# An antibody on a helix-hairpin-helix surface

The surface this antibody covers is a patch of helices and loops, where nonpolar side chains lie among lysines and acidic residues. It belongs to a helix-hairpin-helix DNA-binding motif class 1 domain-containing protein from candidate division Zixibacteria.

Target sequence, possibly a single domain: MSNSQNENRSQDPEFRTSSIHQNPRKKKIDLNSASASELQLLPQIGPALSQRIIDYRKTKGKFQKIEDLMKVSGIGPKTFEKIKDLIIVK

Starting antibody Fv: VH: QVQLQQSAAELARPGASVKMSCKASGYTFTSYFMHWIKQRPGQGLEWIGYILLSIDLTEYNQKFRDKTTLTADKSSSTAYMQLSSLTSEDSAVYYCARMSLTDLSLDYWGQGTLVTVSA VL: QAVVTQESALTTSPGETVTLTCRSSTGAITDEITVNWVQEKPDHLFTGLIGGDFKRVPGVPARFSGSLIGDKAALTITGAQTEDEAIYFCALQKENPVVFGGGTKLTVL

Co-folded model of the target and the binder:
């Protein structure tokens, strides 16, 4: 499912260290392969939640769709709503 | 258009179980949360829980975890709530209400199912 | 756990602006909390008015708006009408659970 609604116009390469928010059409974070550091680029995803995401995919198996993220303890509807356009499941 | 049609009123004895339904139409049933809410006579609203069928997610208010079972059937676009071990405190009107994943609004509500528990 | 408090009753007149408030016992209501406003009319007729980010549910009259005011959530009716006489509930959800306020009975005289 794709929700491409807006264009992001960042013109300054010196501020593009690793900002997913500035390029929503380019690269999304794959829940099944992302490292803890990559997951922490997501809004509201800190060290604890990033590790819970990794633990989930190791113990419960691959995410089948992005909504499965809400099965991870501490991630509910509000957090999912904020990040859904920044993630993908491959 | 969007409609949530709930099952008829229930009259039950203490200790019994009842199962009520909420039939959805006018939208993609599996892509919205379905919430259940309790309203006792002259009182406010208590959230029971929700189901999101697209990922088989069910969440309960801890107060109702041992009292309620939420299920749904994709083929009939119907959500169900079962109340077990009924007591007089379960006498209430029970509503289903959908919630959008897009903006988290509780926009459409069913008409309610009255449950009366009497000896 | 959390207690959500609303005015028990408010009275207004047609054409007036009225504001209903919703307060959480756990602290200020921030943008991390989803606020829903729901209207109950006679015979248990519930309709959603305002959802997340204070977006108005499609079909709801523009006189209804939601906002944060200080530590509280607010529902403002700009130019109240007689058909706005109803009970108004707020519902707060950070993640889980959803907590409803006690409801405000609005009388329009």
């Amino acid at each position: 499912m794709s929700n491409s609604q807006n264009e992001n116009r960042s013109q300054d390469p010196e501020f593009r260290t690793s900002s997913i928010h500035q390029n929503p059409r380019k690269k999304k974070i794959d829940l099944n392969s992302a490292s803890a550091s990559e997951l922490q680029l997501l809004p509201q995803i800190g060290p604890a939640l990033s590790q819970r995401i990794i633990d989930y995919r190791k113990t419960k198996g691959k995410f089948q769709k992005i909504e499965d993220l809400m099965k991870v303890s501490g991630i509910g509807p509000k957090t999912f709503e904020k990040i859904k356009d920044l993630i993908i499941v491959k | 258009q969007v409609q949530l049609q709930q099952s008829a009123a229930e009259l039950a004895r203490p200790g019994a179980s009842v199962k009520m339904s909420c039939k959805a139409s006018g939208y993609t049933f599996t892509s919205y949360f379905m919430h259940w809410i309790k309203q006792r006579p002259g009182q406010g609203l208590e959230w029971i829980g929700y189901i999101l069928l697209s990922i088989d997610l069910t969440e309960y208010n801890q107060k109702f975890r041992d009292k309620t079972t939420l299920t749904a059937d994709k083929s009939s676009s119907t959500a169900y709530m079962q109340l077990s071990s009924l007591t007089s405190e379960d006498s209430a009107v029970y509503y289903c209400a959908r919630m959008s994943l897009t903006d988290l609004s509780l926009d459409y509500w069913g008409q309610g199912t009255l449950v009366t528990v009497s000896a | 756990q959390a207690v959500v408090t609303q005015e028990s009753a408010l009275t207004t007149s047609p054409g007036e602006t009225v504001t209903l408030t919703c307060r959480s016992s756990t602290g200020a209501i921030t943008d991390e909390i989803t606020v829903n406003w729901v209207q109950e009319k006679p015979d248990h007729l519930f309709t959603g008015l305002i959802g997340g980010d204070f977006k108005r549910v499609p079909g709801v009259p523009a006189r209804f708006s939601g906002s944060l005011i200080g530590d509280k959530a607010a529902l403002t009716i700009t130019g109240a009408q007689t058909e706005d006489e109803a009970i108004y509930f707020c519902a707060l959800q950070k993640e889980n659970p959803v907590v409803f306020g006690g409801g405000t009975k609005l009388t329009v005289l």

All structures and outcomes here are model predictions, untested by experiment. Binder residues are marked HC (heavy chain) or LC (light chain) and numbered sequentially along each chain; unmarked residues are the target's. Each variant is compared with the parent sequence, the best design so far.

## Around target Met70 and Pro77

How do HC Phe33Ile, LC Asp31Gly and LC Glu95Asn fare together? HC Phe33 rests against Met70 and Pro77, LC Asp31 grazes Lys78 and Lys82, and LC Glu95 hydrogen-bonds to Thr79 and the Gly76 backbone.

Prediction: The calculation strongly disfavors the variant and cannot place it reliably. Losing the ring or the acidic groups could be responsible.

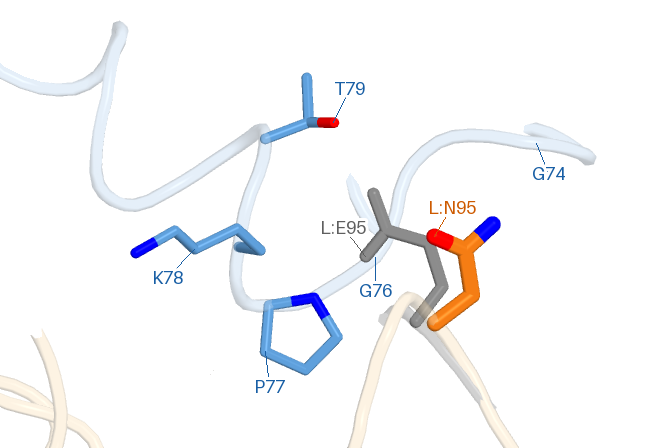
LC Glu95Asn, overlaid on the parent's pose near Gly76 and Thr79, with the old side chain gray, the new one orange and target residues blue. Dashes in these pictures mark polar contacts in a single prediction; only those that persist from model to model count as bonds in the text.

What does HC Asp103Ser do? This CDR-H3 aspartate has no stable contact with the target.

Prediction: The calculation is essentially indifferent, and the parent sequence stays. The serine finds no partner either, although an unfavorable approach between LC Asp53 and Glu81 disappears.

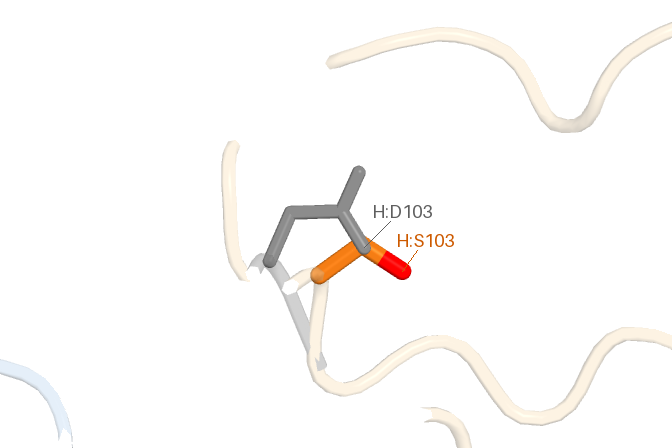
HC Asp103Ser, with no target residue close enough to draw.

What about HC Tyr50Pro? The tyrosine, in CDR-H2, lies against Pro77.

Prediction: It is heavily disfavored, with no dependable binding position. Proline removes the aromatic surface and may also distort the backbone.

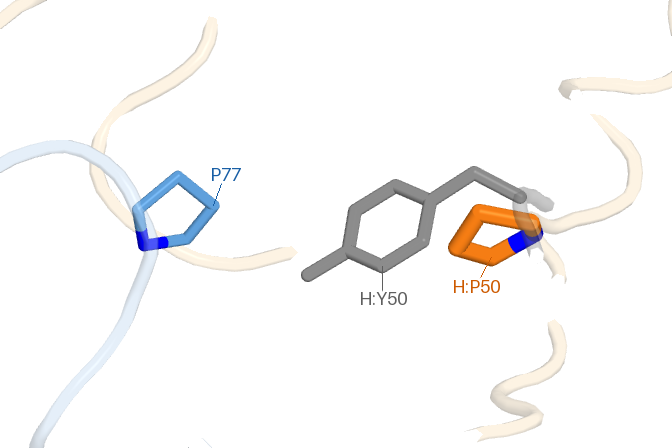
HC Tyr50Pro beside Pro77.

How do HC Tyr50Thr, HC Leu101Ile and LC Asp31Ile compare? HC Tyr50 touches Pro77, HC Leu101 skims Glu67, Met70, Phe80 and Glu81, and LC Asp31 brushes Lys78 and Lys82.

Prediction: This combination is also strongly disfavored, its placement uncertain. Both replacements of HC Tyr50 remove its ring, a plausible common cause, though the other substitutions may contribute here.

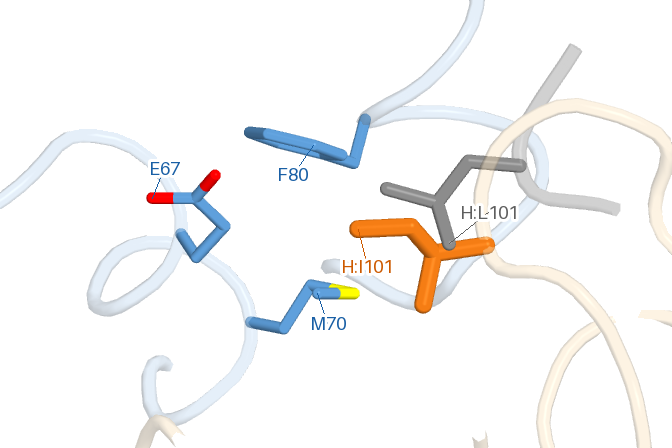
HC Leu101Ile near Glu67, Met70 and Phe80.

What happens with HC Leu101Asp alone? The leucine sits at the edge of Met70 and Phe80, flanked by Glu67 and Glu81.

Prediction: The calculation disfavors it sharply and finds no convincing complex. A carboxylate probably suits neither the nonpolar pair nor the acidic neighbors.

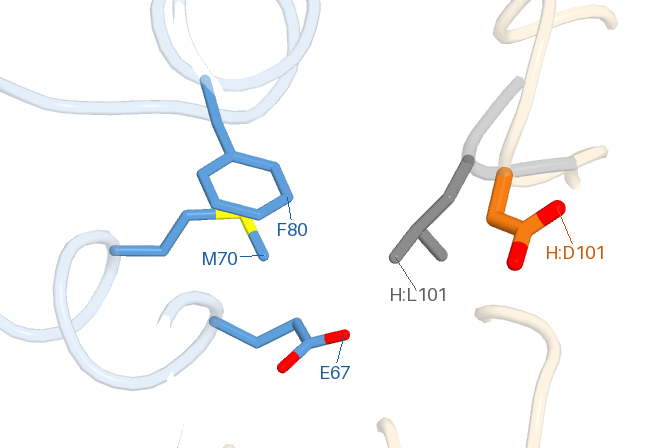
HC Leu101Asp near Glu67, Met70 and Phe80.

## CDR-H3 and the neighboring loops

What comes of HC Leu52Phe, HC Thr102Ser and HC Asp103Ser? HC Leu52 only grazes Met70, HC Thr102 brushes Glu81 and Lys84, and HC Asp103 has no partner.

Prediction: The variant is favored and becomes the parent sequence. HC Phe52 now presses against Met70, while HC Ser102 skims Glu81. HC Leu101 settles onto Met70 and Phe80, and HC Ser54 gains a hydrogen bond to Lys65, though LC Glu95 loses its bond to Gly76. Fuller nonpolar packing is a likely reason, but only HC Asp103Ser has been tried alone, and it was neutral.

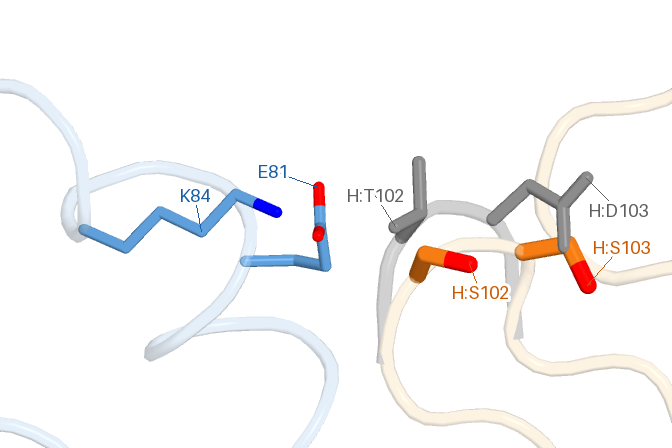
HC Thr102Ser and HC Asp103Ser near Glu81 and Lys84.

What of HC Leu104Tyr, LC Gln93Tyr and LC Glu95Gln? HC Leu104 nestles against Pro77, Lys78 and Glu81, LC Gln93 grazes Pro77, and LC Glu95 touches Gly74.

Prediction: They are strongly disfavored, and no reliable arrangement emerges. The tyrosines may crowd Pro77, or the lost charge may matter.

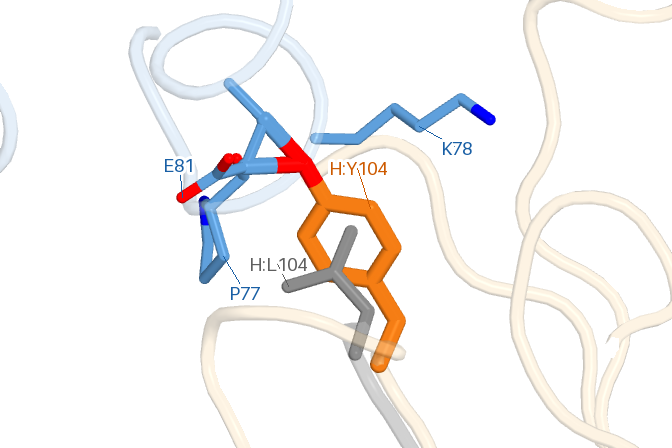
HC Leu104Tyr beside Pro77, Lys78 and Glu81.

What does HC Ser100Gly do? The serine makes no lasting target contact.

Prediction: The calculation favors it, so it is carried forward. The glycine makes no contact either, but the binder shifts. HC Ser102 hydrogen-bonds to Lys84 and LC Glu95 regains Gly76, while LC Glu32 leaves Gln44. Glycine's backbone freedom may let CDR-H3 sit more comfortably.

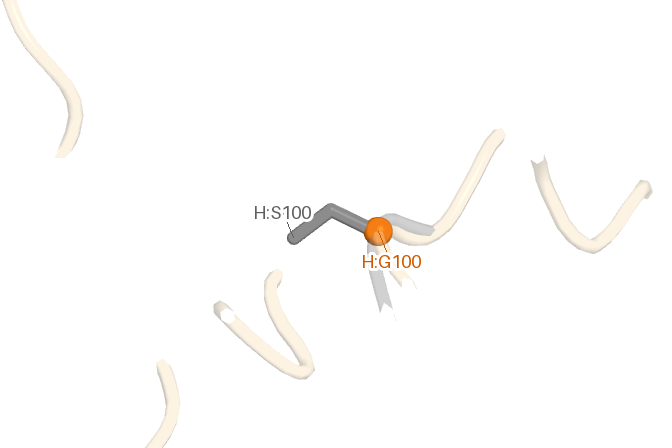
HC Ser100Gly, with the old binder overlaid on the new pose and no target residue close enough to draw.

How do HC Leu53Ala, HC Leu101Ile and LC Asn96His fare? Only HC Leu101 steadily touches the target, at Met70 and Phe80.

Prediction: This variant is favored and takes over as the parent sequence. The binder shifts again, and LC Glu95 gains a hydrogen bond to the Lys78 backbone. Yet HC Ile101 only skims Glu67, Phe80, Glu81 and Lys84, HC Ile55 leaves Met70, and the other new residues have no stable partners. These contacts do not clearly explain the gain.

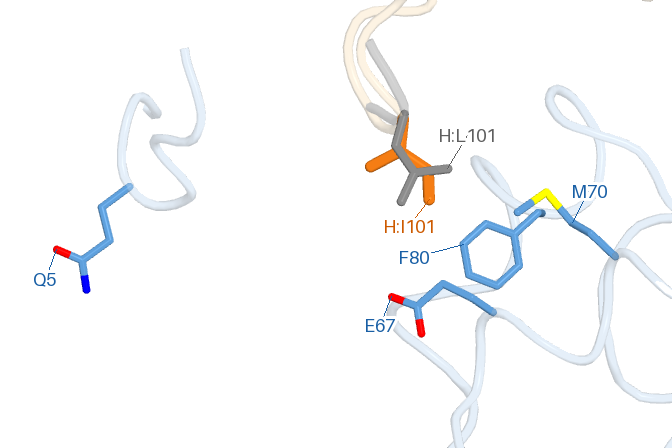
HC Leu101Ile near Glu67, Met70 and Phe80.

## From target Lys65 to Lys84

What follows from HC Leu57Trp, HC Arg98Leu and LC Glu95Phe? HC Leu57 lies on Met70, and HC Arg98 has no target partner. LC Glu95 hydrogen-bonds to the backbone of Gly76, Lys78 and Thr79.

Prediction: The calculation strongly disfavors the set. HC Trp57 meets Lys71 instead, LC Phe95 rests on Gly74, and LC His96 reaches Met70. HC Tyr50 and HC Met99 both leave Pro77. Phenylalanine cannot replace the glutamate's hydrogen bonds, which may be part of the cost.

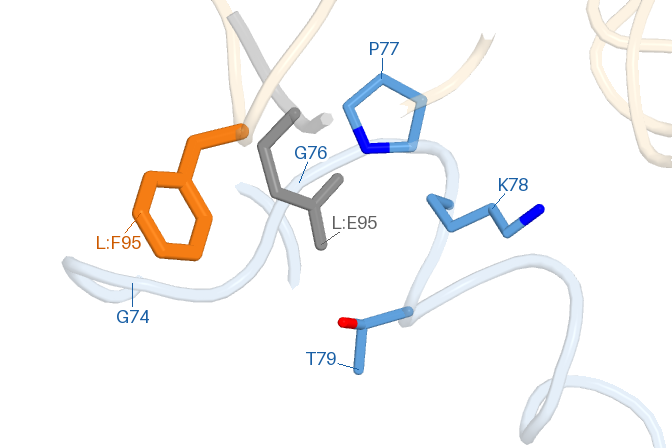
LC Glu95Phe beside the stretch from Gly74 to Thr79.

What about HC Phe52Trp, HC Ser102Gly and HC Ser103Ile? HC Phe52 covers Glu67 and Met70, HC Ser102 bonds to Lys84, and HC Ser103 has no steady partner.

Prediction: The variant is disfavored by a wide margin. HC Trp52 keeps Glu67 but loses Met70, and the Lys84 bond goes, as does one from HC Ser54 to Lys65. HC Ile101 gains packing against Glu81 and Lys84, apparently too little to compensate.

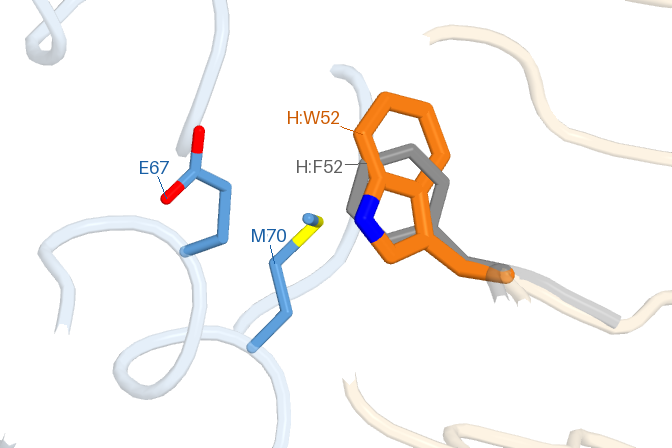
HC Phe52Trp near Glu67 and Met70.

How do HC Ser102Val, HC Ser105Glu and LC Glu95Asp compare? HC Ser102 bonds to Lys84, HC Ser105 has no stable contact, and LC Glu95 grips the backbone of Gly76, Lys78 and Thr79.

Prediction: These are strongly disfavored too. LC Asp95 preserves the glutamate's contacts, which suggests the trouble lies elsewhere. HC Val102 cannot make the Lys84 bond, and HC Glu105 finds no partner. Also lost are the salt bridge from LC Asp53 to Lys78, HC Ser54's backbone bond to Lys65 and HC Leu104's contact with Glu81.

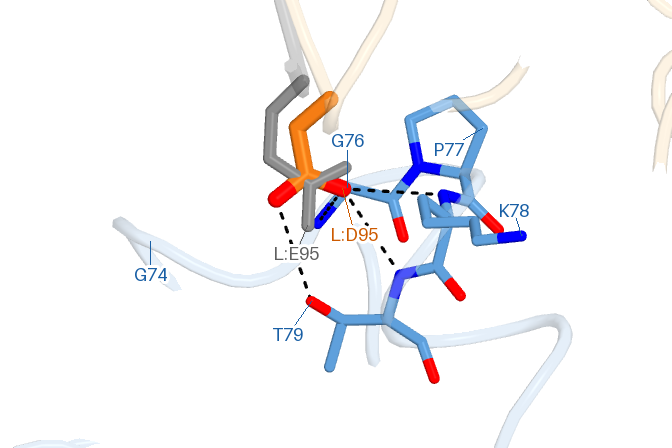
LC Glu95Asp near Gly76, Lys78 and Thr79.

What do HC Ile55Arg, LC Pro58Val and LC Lys94Tyr do? HC Ile55 fits among Lys65, Glu67, Asp68 and Lys71, with a backbone hydrogen bond to Lys71. LC Lys94 grazes Lys78, and LC Pro58 has no target partner.

Prediction: The calculation weighs heavily against them and leaves the placement uncertain. Despite the acids nearby, arginine may sit poorly between the lysines, though its effect is not isolated.

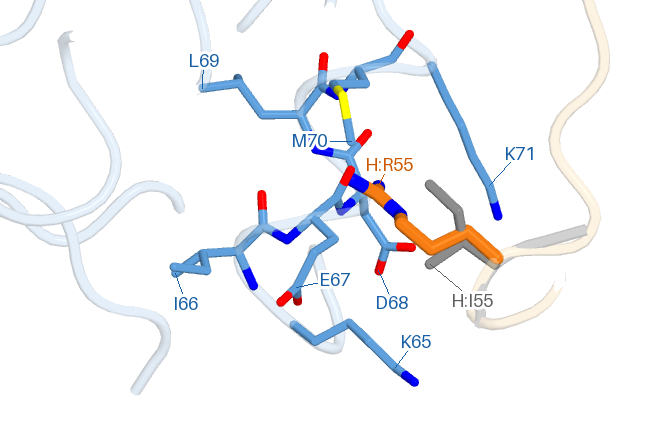
HC Ile55Arg, overlaid on the parent's pose among Lys65, Glu67, Asp68 and Lys71.

## CDR-L3 and the target's N-terminal loop

What happens with LC Pro97Leu? This CDR-L3 proline makes no steady target contact.

Prediction: It is favored by the calculation and joins the parent sequence. The leucine has no partner either, but LC Glu95 moves its backbone-directed bond from Gly76 to Gly74, and HC Tyr50 leaves Pro77. The benefit is presumably indirect, perhaps through a relaxed loop shape.

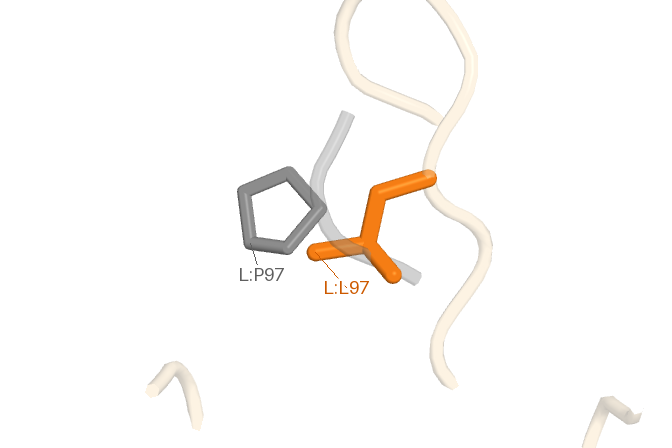
LC Pro97Leu, with no target residue close enough to draw.

How do HC Ser31Asp, HC Tyr32His and HC Ser103Gly fare? In the current parent, HC Ser31 touches Glu14, HC Tyr32 lies against Asp12 and Glu14 and bonds to Asp12, and HC Ser103 hydrogen-bonds to Glu14.

Prediction: The variant is strongly disfavored, without a trustworthy binding position. Adding negative charge while removing hydroxyl groups probably suits this acidic loop poorly.

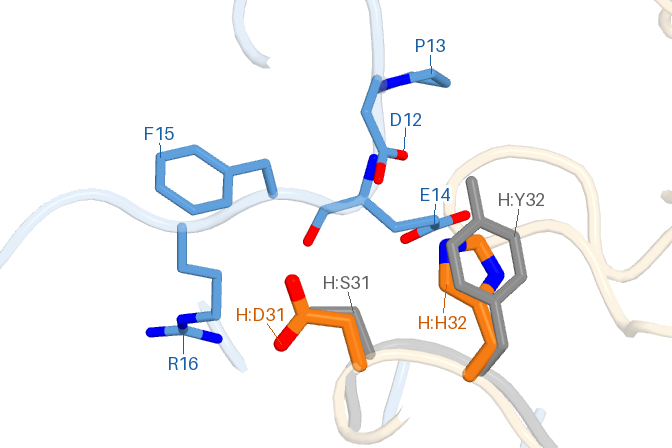
HC Ser31Asp and HC Tyr32His, overlaid on the parent's pose near Asp12 and Glu14.

## What this target wants

The best design is the LC Pro97Leu variant, which also carries HC Leu52Phe, HC Leu53Ala, HC Ser100Gly, HC Leu101Ile, HC Thr102Ser, HC Asp103Ser and LC Asn96His. The calculation strongly favors it over the start and models its interface with confidence.

Its sequence: VH: QVQLQQSAAELARPGASVKMSCKASGYTFTSYFMHWIKQRPGQGLEWIGYIFASIDLTEYNQKFRDKTTLTADKSSSTAYMQLSSLTSEDSAVYYCARMGISSLSLDYWGQGTLVTVSA VL: QAVVTQESALTTSPGETVTLTCRSSTGAITDEITVNWVQEKPDHLFTGLIGGDFKRVPGVPARFSGSLIGDKAALTITGAQTEDEAIYFCALQKEHLVVFGGGTKLTVL

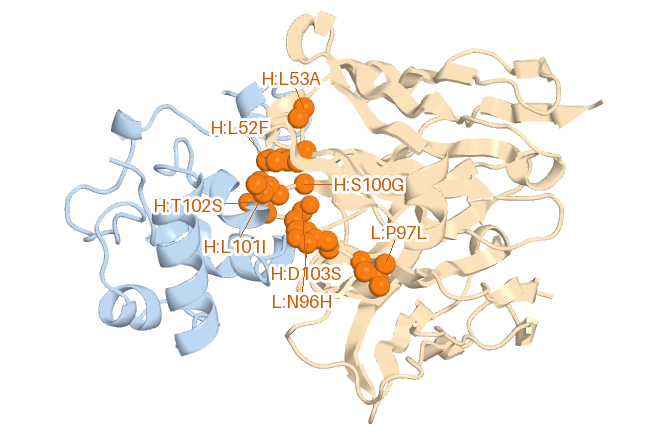
The whole final complex, with the target pale blue, the binder pale orange and side chains that differ from the start as orange spheres.

The predictions favor nonpolar cover for Met70, Pro77 and Phe80, supplied by HC Phe33, HC Phe52, HC Leu57, HC Met99, HC Ile101 and HC Leu104, with HC Ile55 against Glu67, Asp68 and Lys71.

Around that center, they favor hydroxyl groups: HC Ser54 for Lys65, HC Tyr32 for Asp12, HC Ser102 for Lys84 and Glu14, and HC Ser103 for Glu14. LC Glu95 offers a carboxylate to the backbone of the target's glycine-rich loop. HC Gly100 and LC Leu97 seem to help indirectly.

The clearest substitutions to avoid are HC Tyr50Pro and HC Leu101Asp, each strongly disfavored alone. With less certainty, since these changes came in groups, the predictions also argue against bulkier rings around Met70 and Pro77, removing the hydroxyl of HC Ser102, and placing an acid beside Glu14.